# A nanobody against a nuclear transport factor 2 family protein

The target is a bacterial protein of the nuclear transport factor 2 family. Its site combines helices, strands and loops, with both hydrophobic and polar side chains.

Target sequence: MACHGLVTHRQHSLPGMPGAVSNRGPGHRWLKDSAPPMQSETSPALRVVREYLAALQAGVAGDDLARFFTPDAIQVELPNALNPGGQTSDLPAILSRSLQGRQVLASQTFEILGELAAGDNVAVEARWTGVLAIPLGALSAGAQMRAHFAMFFETREGLIHRQRNYDCFEKW

Starting nanobody (VHH): QLQLVESGGGLVQAGGSMRLSCAASGSISGYFTGWHRQAPGKQRELVAAISDGGTYYDDSVKGRFTISRDNTKNTVYLQMNSLKVEDTAVYYCARLGSGPGLSLYWGQGTQVTVSS

Structure prediction before any mutation:
């Protein structure tokens, strides 16, 4: 069996898509390095999620983000250090918040540590780094914040329909 | 759903004083809450902020503006003294959040007009 033929097309699957294990069908094994590639092509669900995160990193905001979502999309921010009560946003609020985020962040990056996709569902683990555009407490403009994100997406016809974020901010 | 309602704006003569209030529909304890302003044709800018860790002021308002809060009333205040014509703007209360990255939740704003 030729080893080379089987993943030649995989571009971005995690090098460690890892632990999971997996085999086709599971969204279950943890994303450590041992899992075989689960797909040789990017699913529509995984594609839209990756493109959305790349757009955020590139500074896309406002109406230009609408193309990633269904019109009735819901985004849930779980309780976290910045928003102890959490919040649920519909599409107009998602777009408005992204514009307002550009006033706070000079830049941000999402280092993808793991991805799982099963049908229309995607889970992403990412290390987030944000460079502040404004002062925040003891941090000056230009300082960095860091966080660890677990993000869960449900898609419909290749668009994000529901998203839940578990944002674990490092102390700042 | 979080609501932030600003009040206290209006017309004031240069050199005068004014206090803005921001009533939140839920707890403000544990949050980073700020006052931003937007003058005509300009971007919204942070003026002052308050959190459990302290207060923050833009250089243009240090010594003239004081931010404070009352956690029992879920209200954040901005005391503005020695007002200048260049302080004329719509003032917005905002609370920092995430989702993903950072974002701000805004109130509707209150107009402050400083006449010479």

Every structure and every effect on binding described here is computed, not measured. Residues are numbered sequentially along each chain, without an antibody scheme. Mutations are always in the binder, and each variant is compared with the reference, the best design so far.

## S51F/G97Q/P100M

S51F/G97Q/P100M is predicted to bind better than the starting design and becomes the reference. In CDR3, Met100 keeps proline's contacts with target Leu56 and Phe110 and exchanges Phe149 for Tyr52 and Met151, suggesting that a flexible hydrophobic chain suits this pocket. Gln97 meets target Asn83 and hydrogen-bonds to Gln87, where glycine offered little. Position 51 in CDR2 has no stable partner before or after.

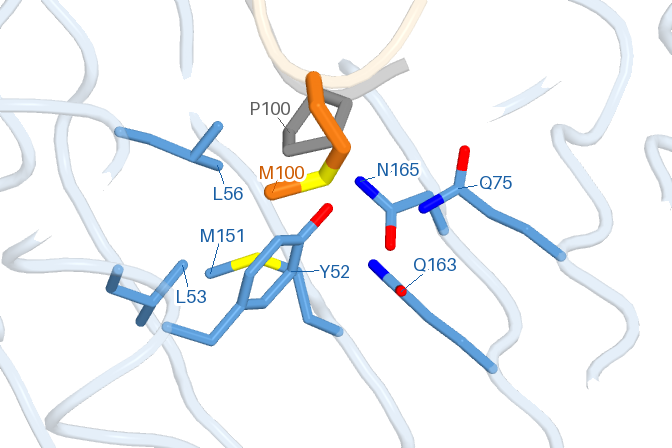
P100M, with the old side chain gray, the new one orange, and target residues including Tyr52, Leu56 and Met151 blue. Each close-up shows one of several predicted models, with close polar atoms joined by dashes; the text follows the consensus of the predictions, so the two can differ.

## Y31K/F32V/S98N

Y31K/F32V/S98N scores below the reference. In CDR1, Lys31 still touches target Pro84 but loses tyrosine's hydrogen bond to Asn83, and Val32 no longer reaches target Leu136. In CDR3, Asn98 keeps the bond to target Glu77 and adds Asp167, but drops those to Asn80, Leu82 and Arg97. The lost aromatic rings and rearranged bonds may both contribute.

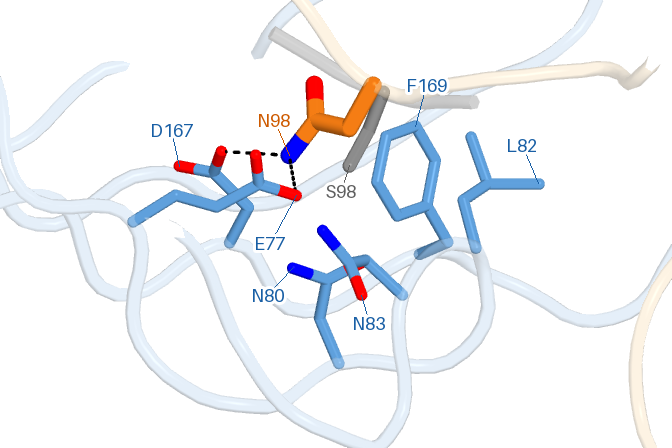
S98N beside target Glu77, Asn80, Leu82 and Asp167.

## F32Y/L104F

F32Y/L104F ranks far better, and both mutations are carried forward. Tyr32 retains the contact with target Leu136, adds Gly137 and Trp172, and hydrogen-bonds to the Gly137 backbone. In CDR3, Phe104 extends from target Val104, leucine's partner, to Ile134 and Leu136. Fuller coverage of this hydrophobic loop plausibly explains the gain, though the credit cannot be divided.

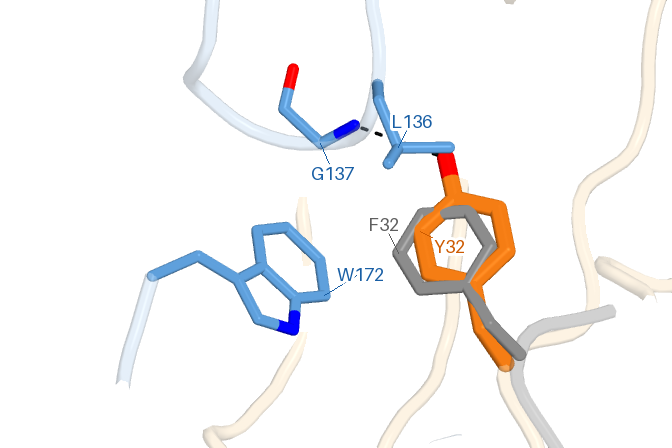
F32Y with target Leu136, Gly137 and Trp172.

## T55I/S103G

T55I/S103G is a far poorer predicted binder. In the reference, CDR2 Thr55 has no lasting partner, while CDR3 Ser103 rests against target Gln100. The variant cannot be placed reliably on the target, so contacts do not explain the loss.

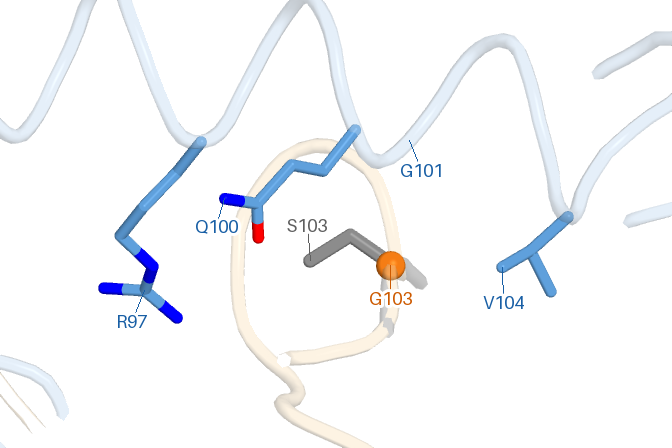
S103G near target Arg97, Gln100 and Val104.

## Y56F/S98P/F104L

Y56F/S98P/F104L is computed to be strongly unfavorable, and its binding geometry is uncertain. In the reference, CDR2 Tyr56 touches target Gly137 and Ala138, Ser98 hydrogen-bonds to target Glu77, and Phe104 covers a hydrophobic patch. Proline cannot donate that bond and leucine offers less surface, either of which could matter.

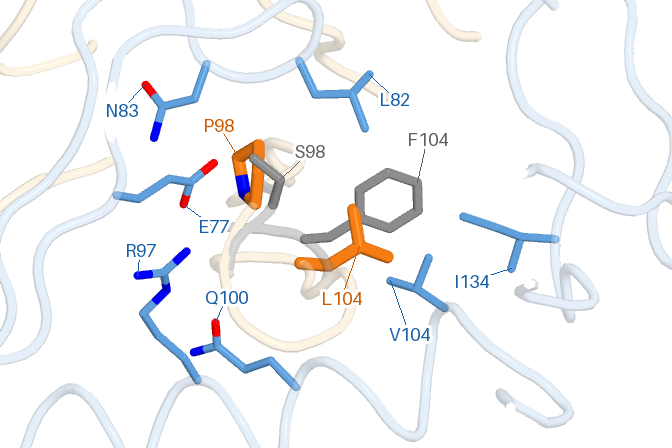
S98P and F104L with target Glu77, Leu82, Val104 and Ile134.

## F51S/M100L/F104L

F51S/M100L/F104L ranks far worse. Phe51 touches target Trp172 in the present reference, and serine gives this up. Leu104 keeps target Val104 but loses Ile134 and Leu136. Because Leu100 has the same pocket partners as methionine, the missing rings are the likelier cause.

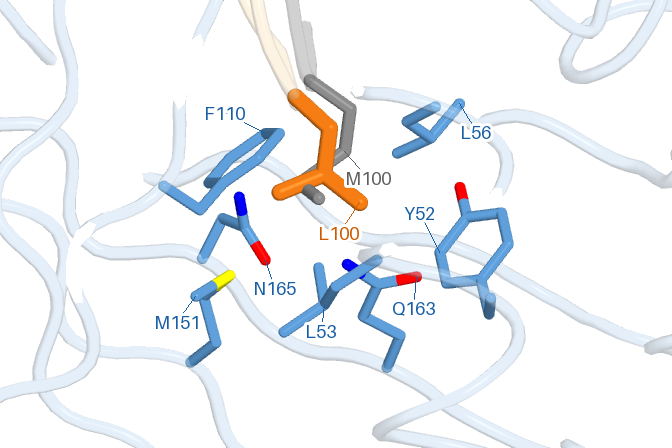
M100L among target Tyr52, Leu56, Phe110 and Met151.

## S103G/F104L

With S103G/F104L, the design scores far below the reference. Gly103 only grazes target Gln100, which serine leaned on, and Leu104 again falls short of target Ile134 and Leu136. Binder Tyr32 also loses its packing against target Gly137. A looser hold on that loop may underlie the drop.

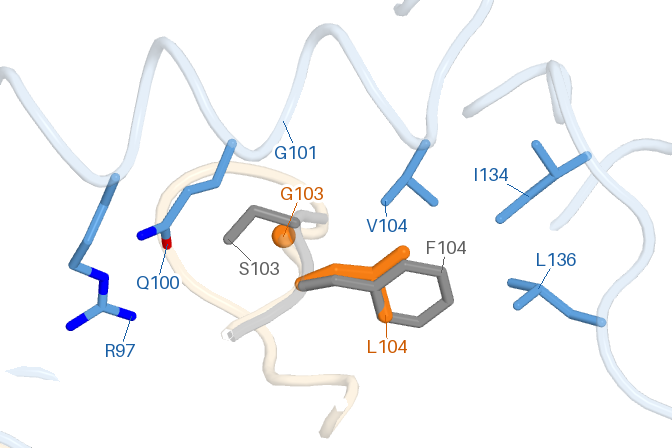
F104L and S103G facing target Gln100, Val104, Ile134 and Leu136.

## Y32L/M100Q

Y32L/M100Q is predicted to bind far worse. Leu32 loses tyrosine's contacts with target Leu136, Gly137 and Trp172. Gln100 hydrogen-bonds to target Tyr52 and the Ile94 backbone, but leaves Phe110 and Met151. The new polar bonds apparently do not repay the packing lost at the two positions.

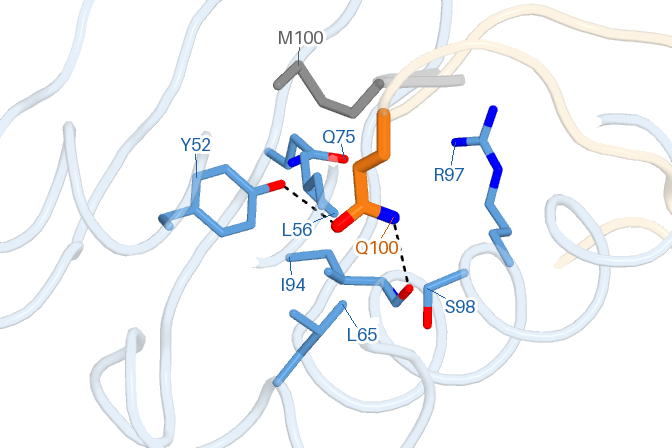
M100Q with target Tyr52, Leu56, Gln75 and Ile94.

## T33M/G54T/S103G

T33M/G54T/S103G is a better predicted binder and becomes the reference. In CDR2, Thr54 reaches target Gly137, where glycine had no partner. Binder Phe51 spreads onto target Leu82, Leu136 and Gly137, while binder Tyr32 releases target Gly137 and Trp172. Position 33 in CDR1 stays out of contact, and Gly103 loosens the contact with target Gln100. Since S103G also appears in poorer variants, the CDR2 packing is a more plausible source of the gain.

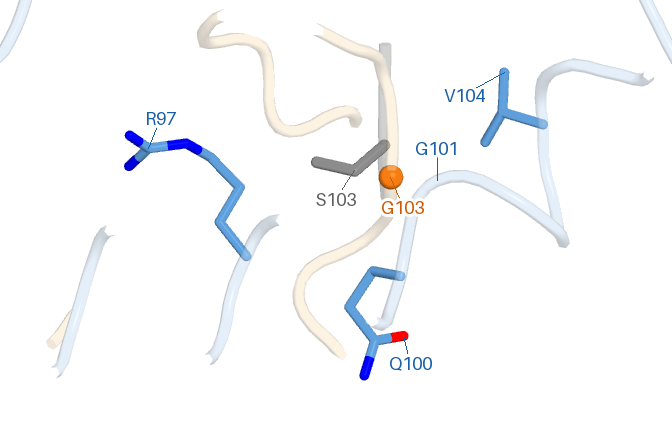
S103G alongside target Gln100, Gly101 and Val104.

## F51S/Y105D

F51S/Y105D scores far below the new reference. Ser51 abandons the patch formed by target Leu82, Leu136, Gly137 and Trp172, and neighboring binder Asp52 also loses Trp172. CDR3 Tyr105 only brushed target Gln87, and aspartate finds no partner. The contacts point to position 51, although the added charge may also cost something.

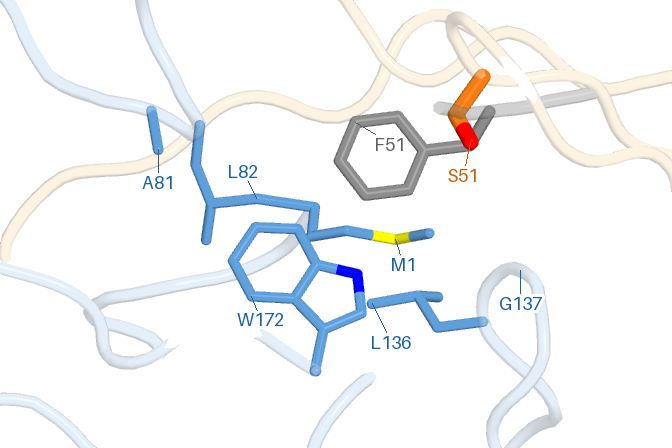
F51S opposite target Leu82, Leu136, Gly137 and Trp172.

## F51T/S98N/M100L

F51T/S98N/M100L ranks far worse and yields no trustworthy arrangement of the complex. It alters the ring against target Trp172, the serine bonded to target Glu77 and Asn83, and the methionine in the pocket. Which change matters most cannot be determined.

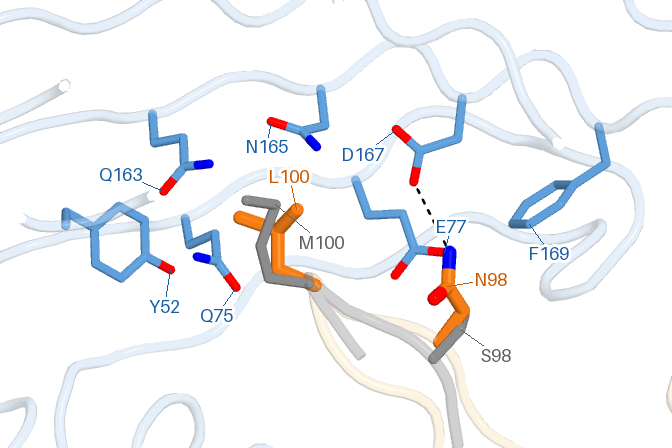
M100L and S98N with target Tyr52, Gln75, Glu77 and Asp167.

## D52F/S98E

D52F/S98E is computed to be highly unfavorable, with no dependable placement on the target. In CDR2, phenylalanine cannot reproduce Asp52's hydrogen bond to target Trp172. Glutamate would put a negative charge where Ser98 bonds to target Glu77, so repulsion is a reasonable but unconfirmed explanation.

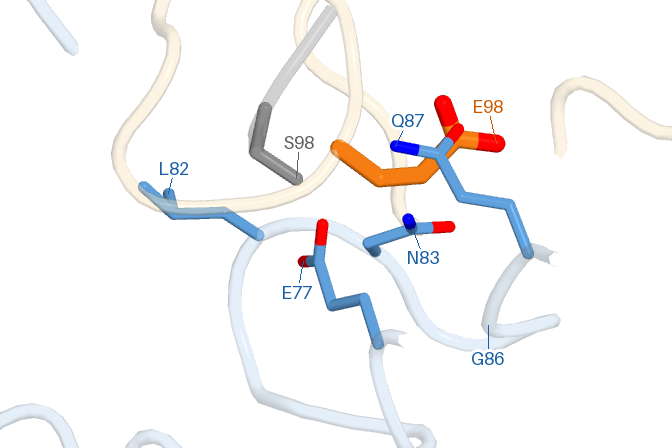
S98E, with the variant laid onto the reference's pose, near target Glu77, Asn83 and Gln87.

## Y31L/S98F/G103Y

Y31L/S98F/G103Y is a much poorer predicted binder. Phe98 gains contacts including target Trp128, Phe149 and Phe169, and Tyr103, unlike glycine, bonds to target Gln87 and lies against Arg97. However, serine's side-chain bonds to target Glu77 and Asn83 disappear, as do Tyr31's bonds to target Asn83 and Gly85. Added bulk seems a poor substitute for this polar network.

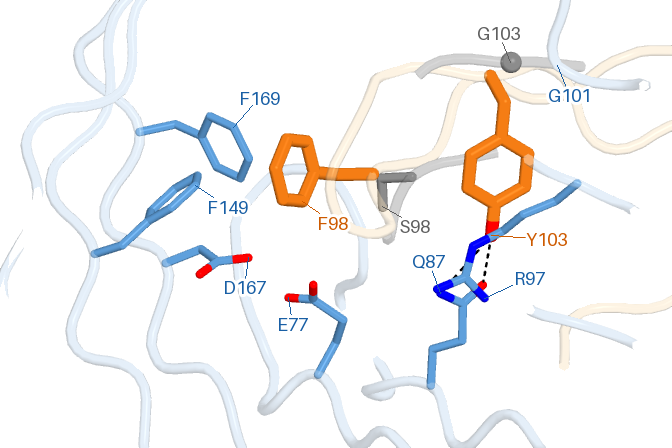
S98F and G103Y among target Glu77, Gln87, Arg97 and Phe169.

## T54K/M100P/G103S

T54K/M100P/G103S is predicted to bind worse, and the nanobody shifts on the target. Pro100 touches target Gln75 in place of Leu56, Phe110 and Met151, and Lys54 loses target Gly137. Ser103 regains target Gln100. Withdrawal from the pocket may be costly, but the shift blurs individual effects.

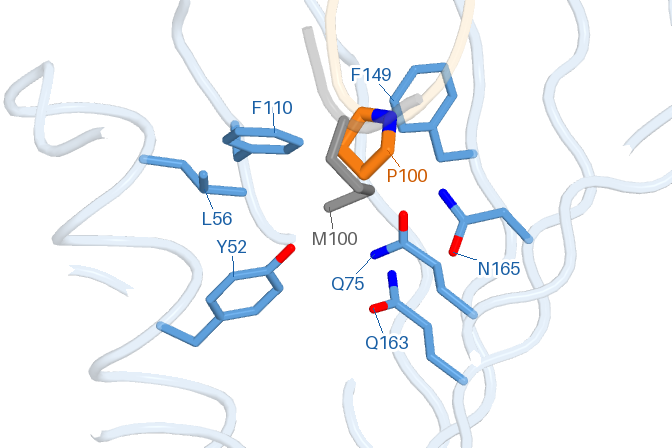
M100P with target Leu56, Gln75 and Phe110.

## F51R/F104L

F51R/F104L ranks worse. Of phenylalanine's partners, Arg51 keeps only target Trp172, suggesting that a charged chain fits this largely nonpolar patch poorly. Leu104 holds target Val104 and trades Ile134 for Leu136. Binder Tyr32 recovers its bond to target Gly137, perhaps softening the loss.

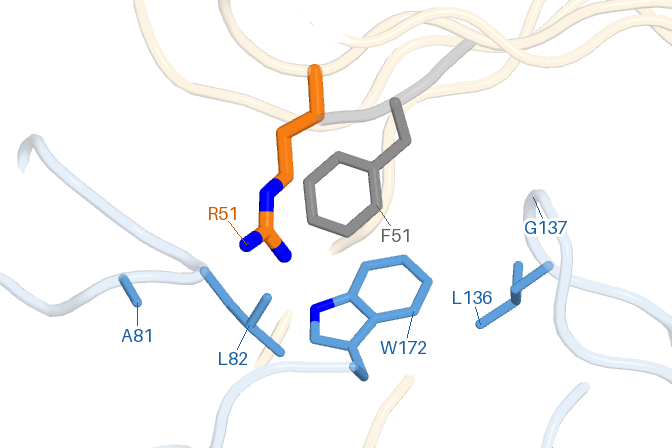
F51R beside target Leu82, Leu136 and Trp172.

## F51L/S98T/G99A

The combination F51L/S98T/G99A is computed to be unfavorable. Leu51 preserves most of the ring's contacts but misses target Leu82. Thr98 still bonds to target Glu77, with Arg97 replacing Asn83. Next to it in CDR3, Ala99 gains target Phe169 but loses glycine's backbone bond to Arg97. Binder Asp52 also releases target Trp172, so small disturbances may add up.

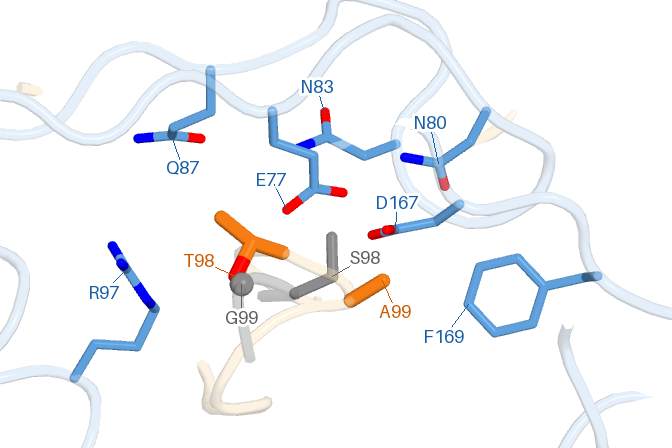
S98T and G99A near target Glu77, Asn83, Arg97 and Phe169.

## F51L/T55I/F104L

F51L/T55I/F104L scores below the reference. Leu51 loses target Leu82 and Gly137, Leu104 loses target Ile134, and position 55 remains without a partner. Leucine is hydrophobic but appears to cover these surfaces less fully than phenylalanine.

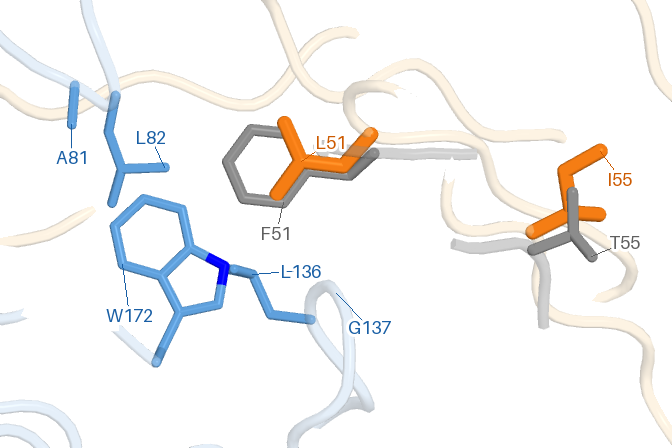
F51L and T55I with target Leu82, Gly137 and Trp172.

## F51S/D52G/F104L

F51S/D52G/F104L is a poorer predicted binder. Neither Ser51 nor Gly52 engages the target, removing both the ring's packing and the hydrogen bond to target Trp172. Leu104 swaps target Ile134 for Leu136. Binder framework residue Leu46 picks up target Leu136 and Gly137, which may partly compensate.

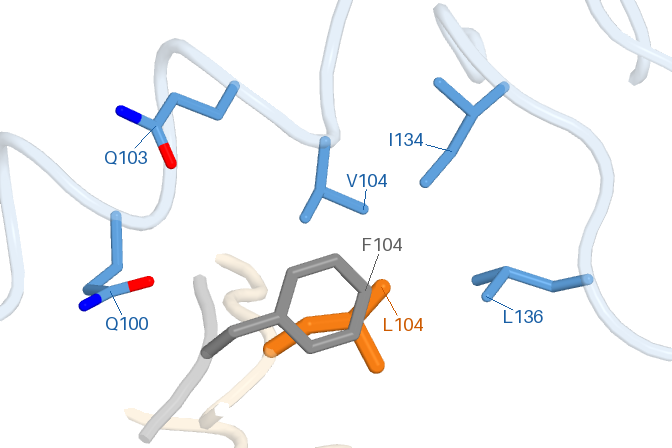
F104L facing target Val104, Ile134 and Leu136.

## The resulting design

The best design carries F32Y/T33M/S51F/G54T/G97Q/P100M/S103G/L104F. It is predicted to bind far better than the start, with a confidently modelled interface.

Final sequence: QLQLVESGGGLVQAGGSMRLSCAASGSISGYYMGWHRQAPGKQRELVAAIFDGTTYYDDSVKGRFTISRDNTKNTVYLQMNSLKVEDTAVYYCARLQSGMGLGFYWGQGTQVTVSS

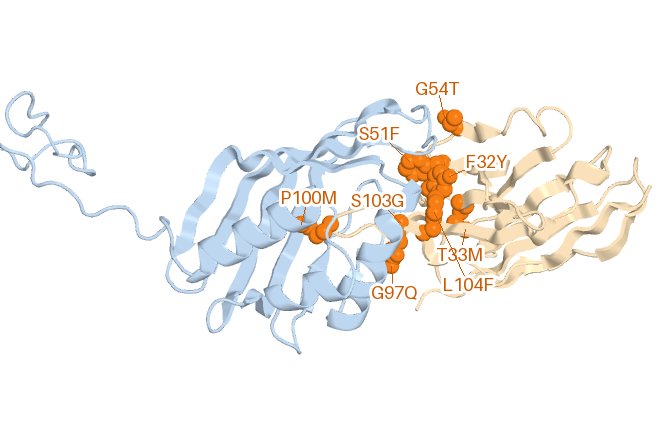
The whole final complex, with the target pale blue, the binder pale orange, and side chains that differ from the start as orange spheres.

## What this target wants from a binder

The predictions favor aromatic coverage of the target's hydrophobic loop and its surroundings. Binder Phe51 lies against target Leu82, Leu136, Gly137 and Trp172, binder Phe104 against target Val104 and Ile134, and binder Tyr32 against target Leu136. At binder position 100, they favor a flexible hydrophobic chain such as methionine, which reaches target Leu56, Phe110 and Met151. Binder Leu96 and Leu102 add packing but are never varied.

For the polar contacts, the favored arrangement has small Ser98 and Gly99 bonding to target Glu77, Tyr31 to target Asn83 and Gly85, and Asp52 to target Trp172.

The changes to avoid, by these predictions, are removing the rings at binder positions 31, 32, 51 and 104, placing proline or a polar chain at 100, and replacing Ser98 with something larger, acidic or rigid. Because every variant combines mutations, these preferences are inferences, best supported where a pattern recurs, as at positions 51, 98 and 104.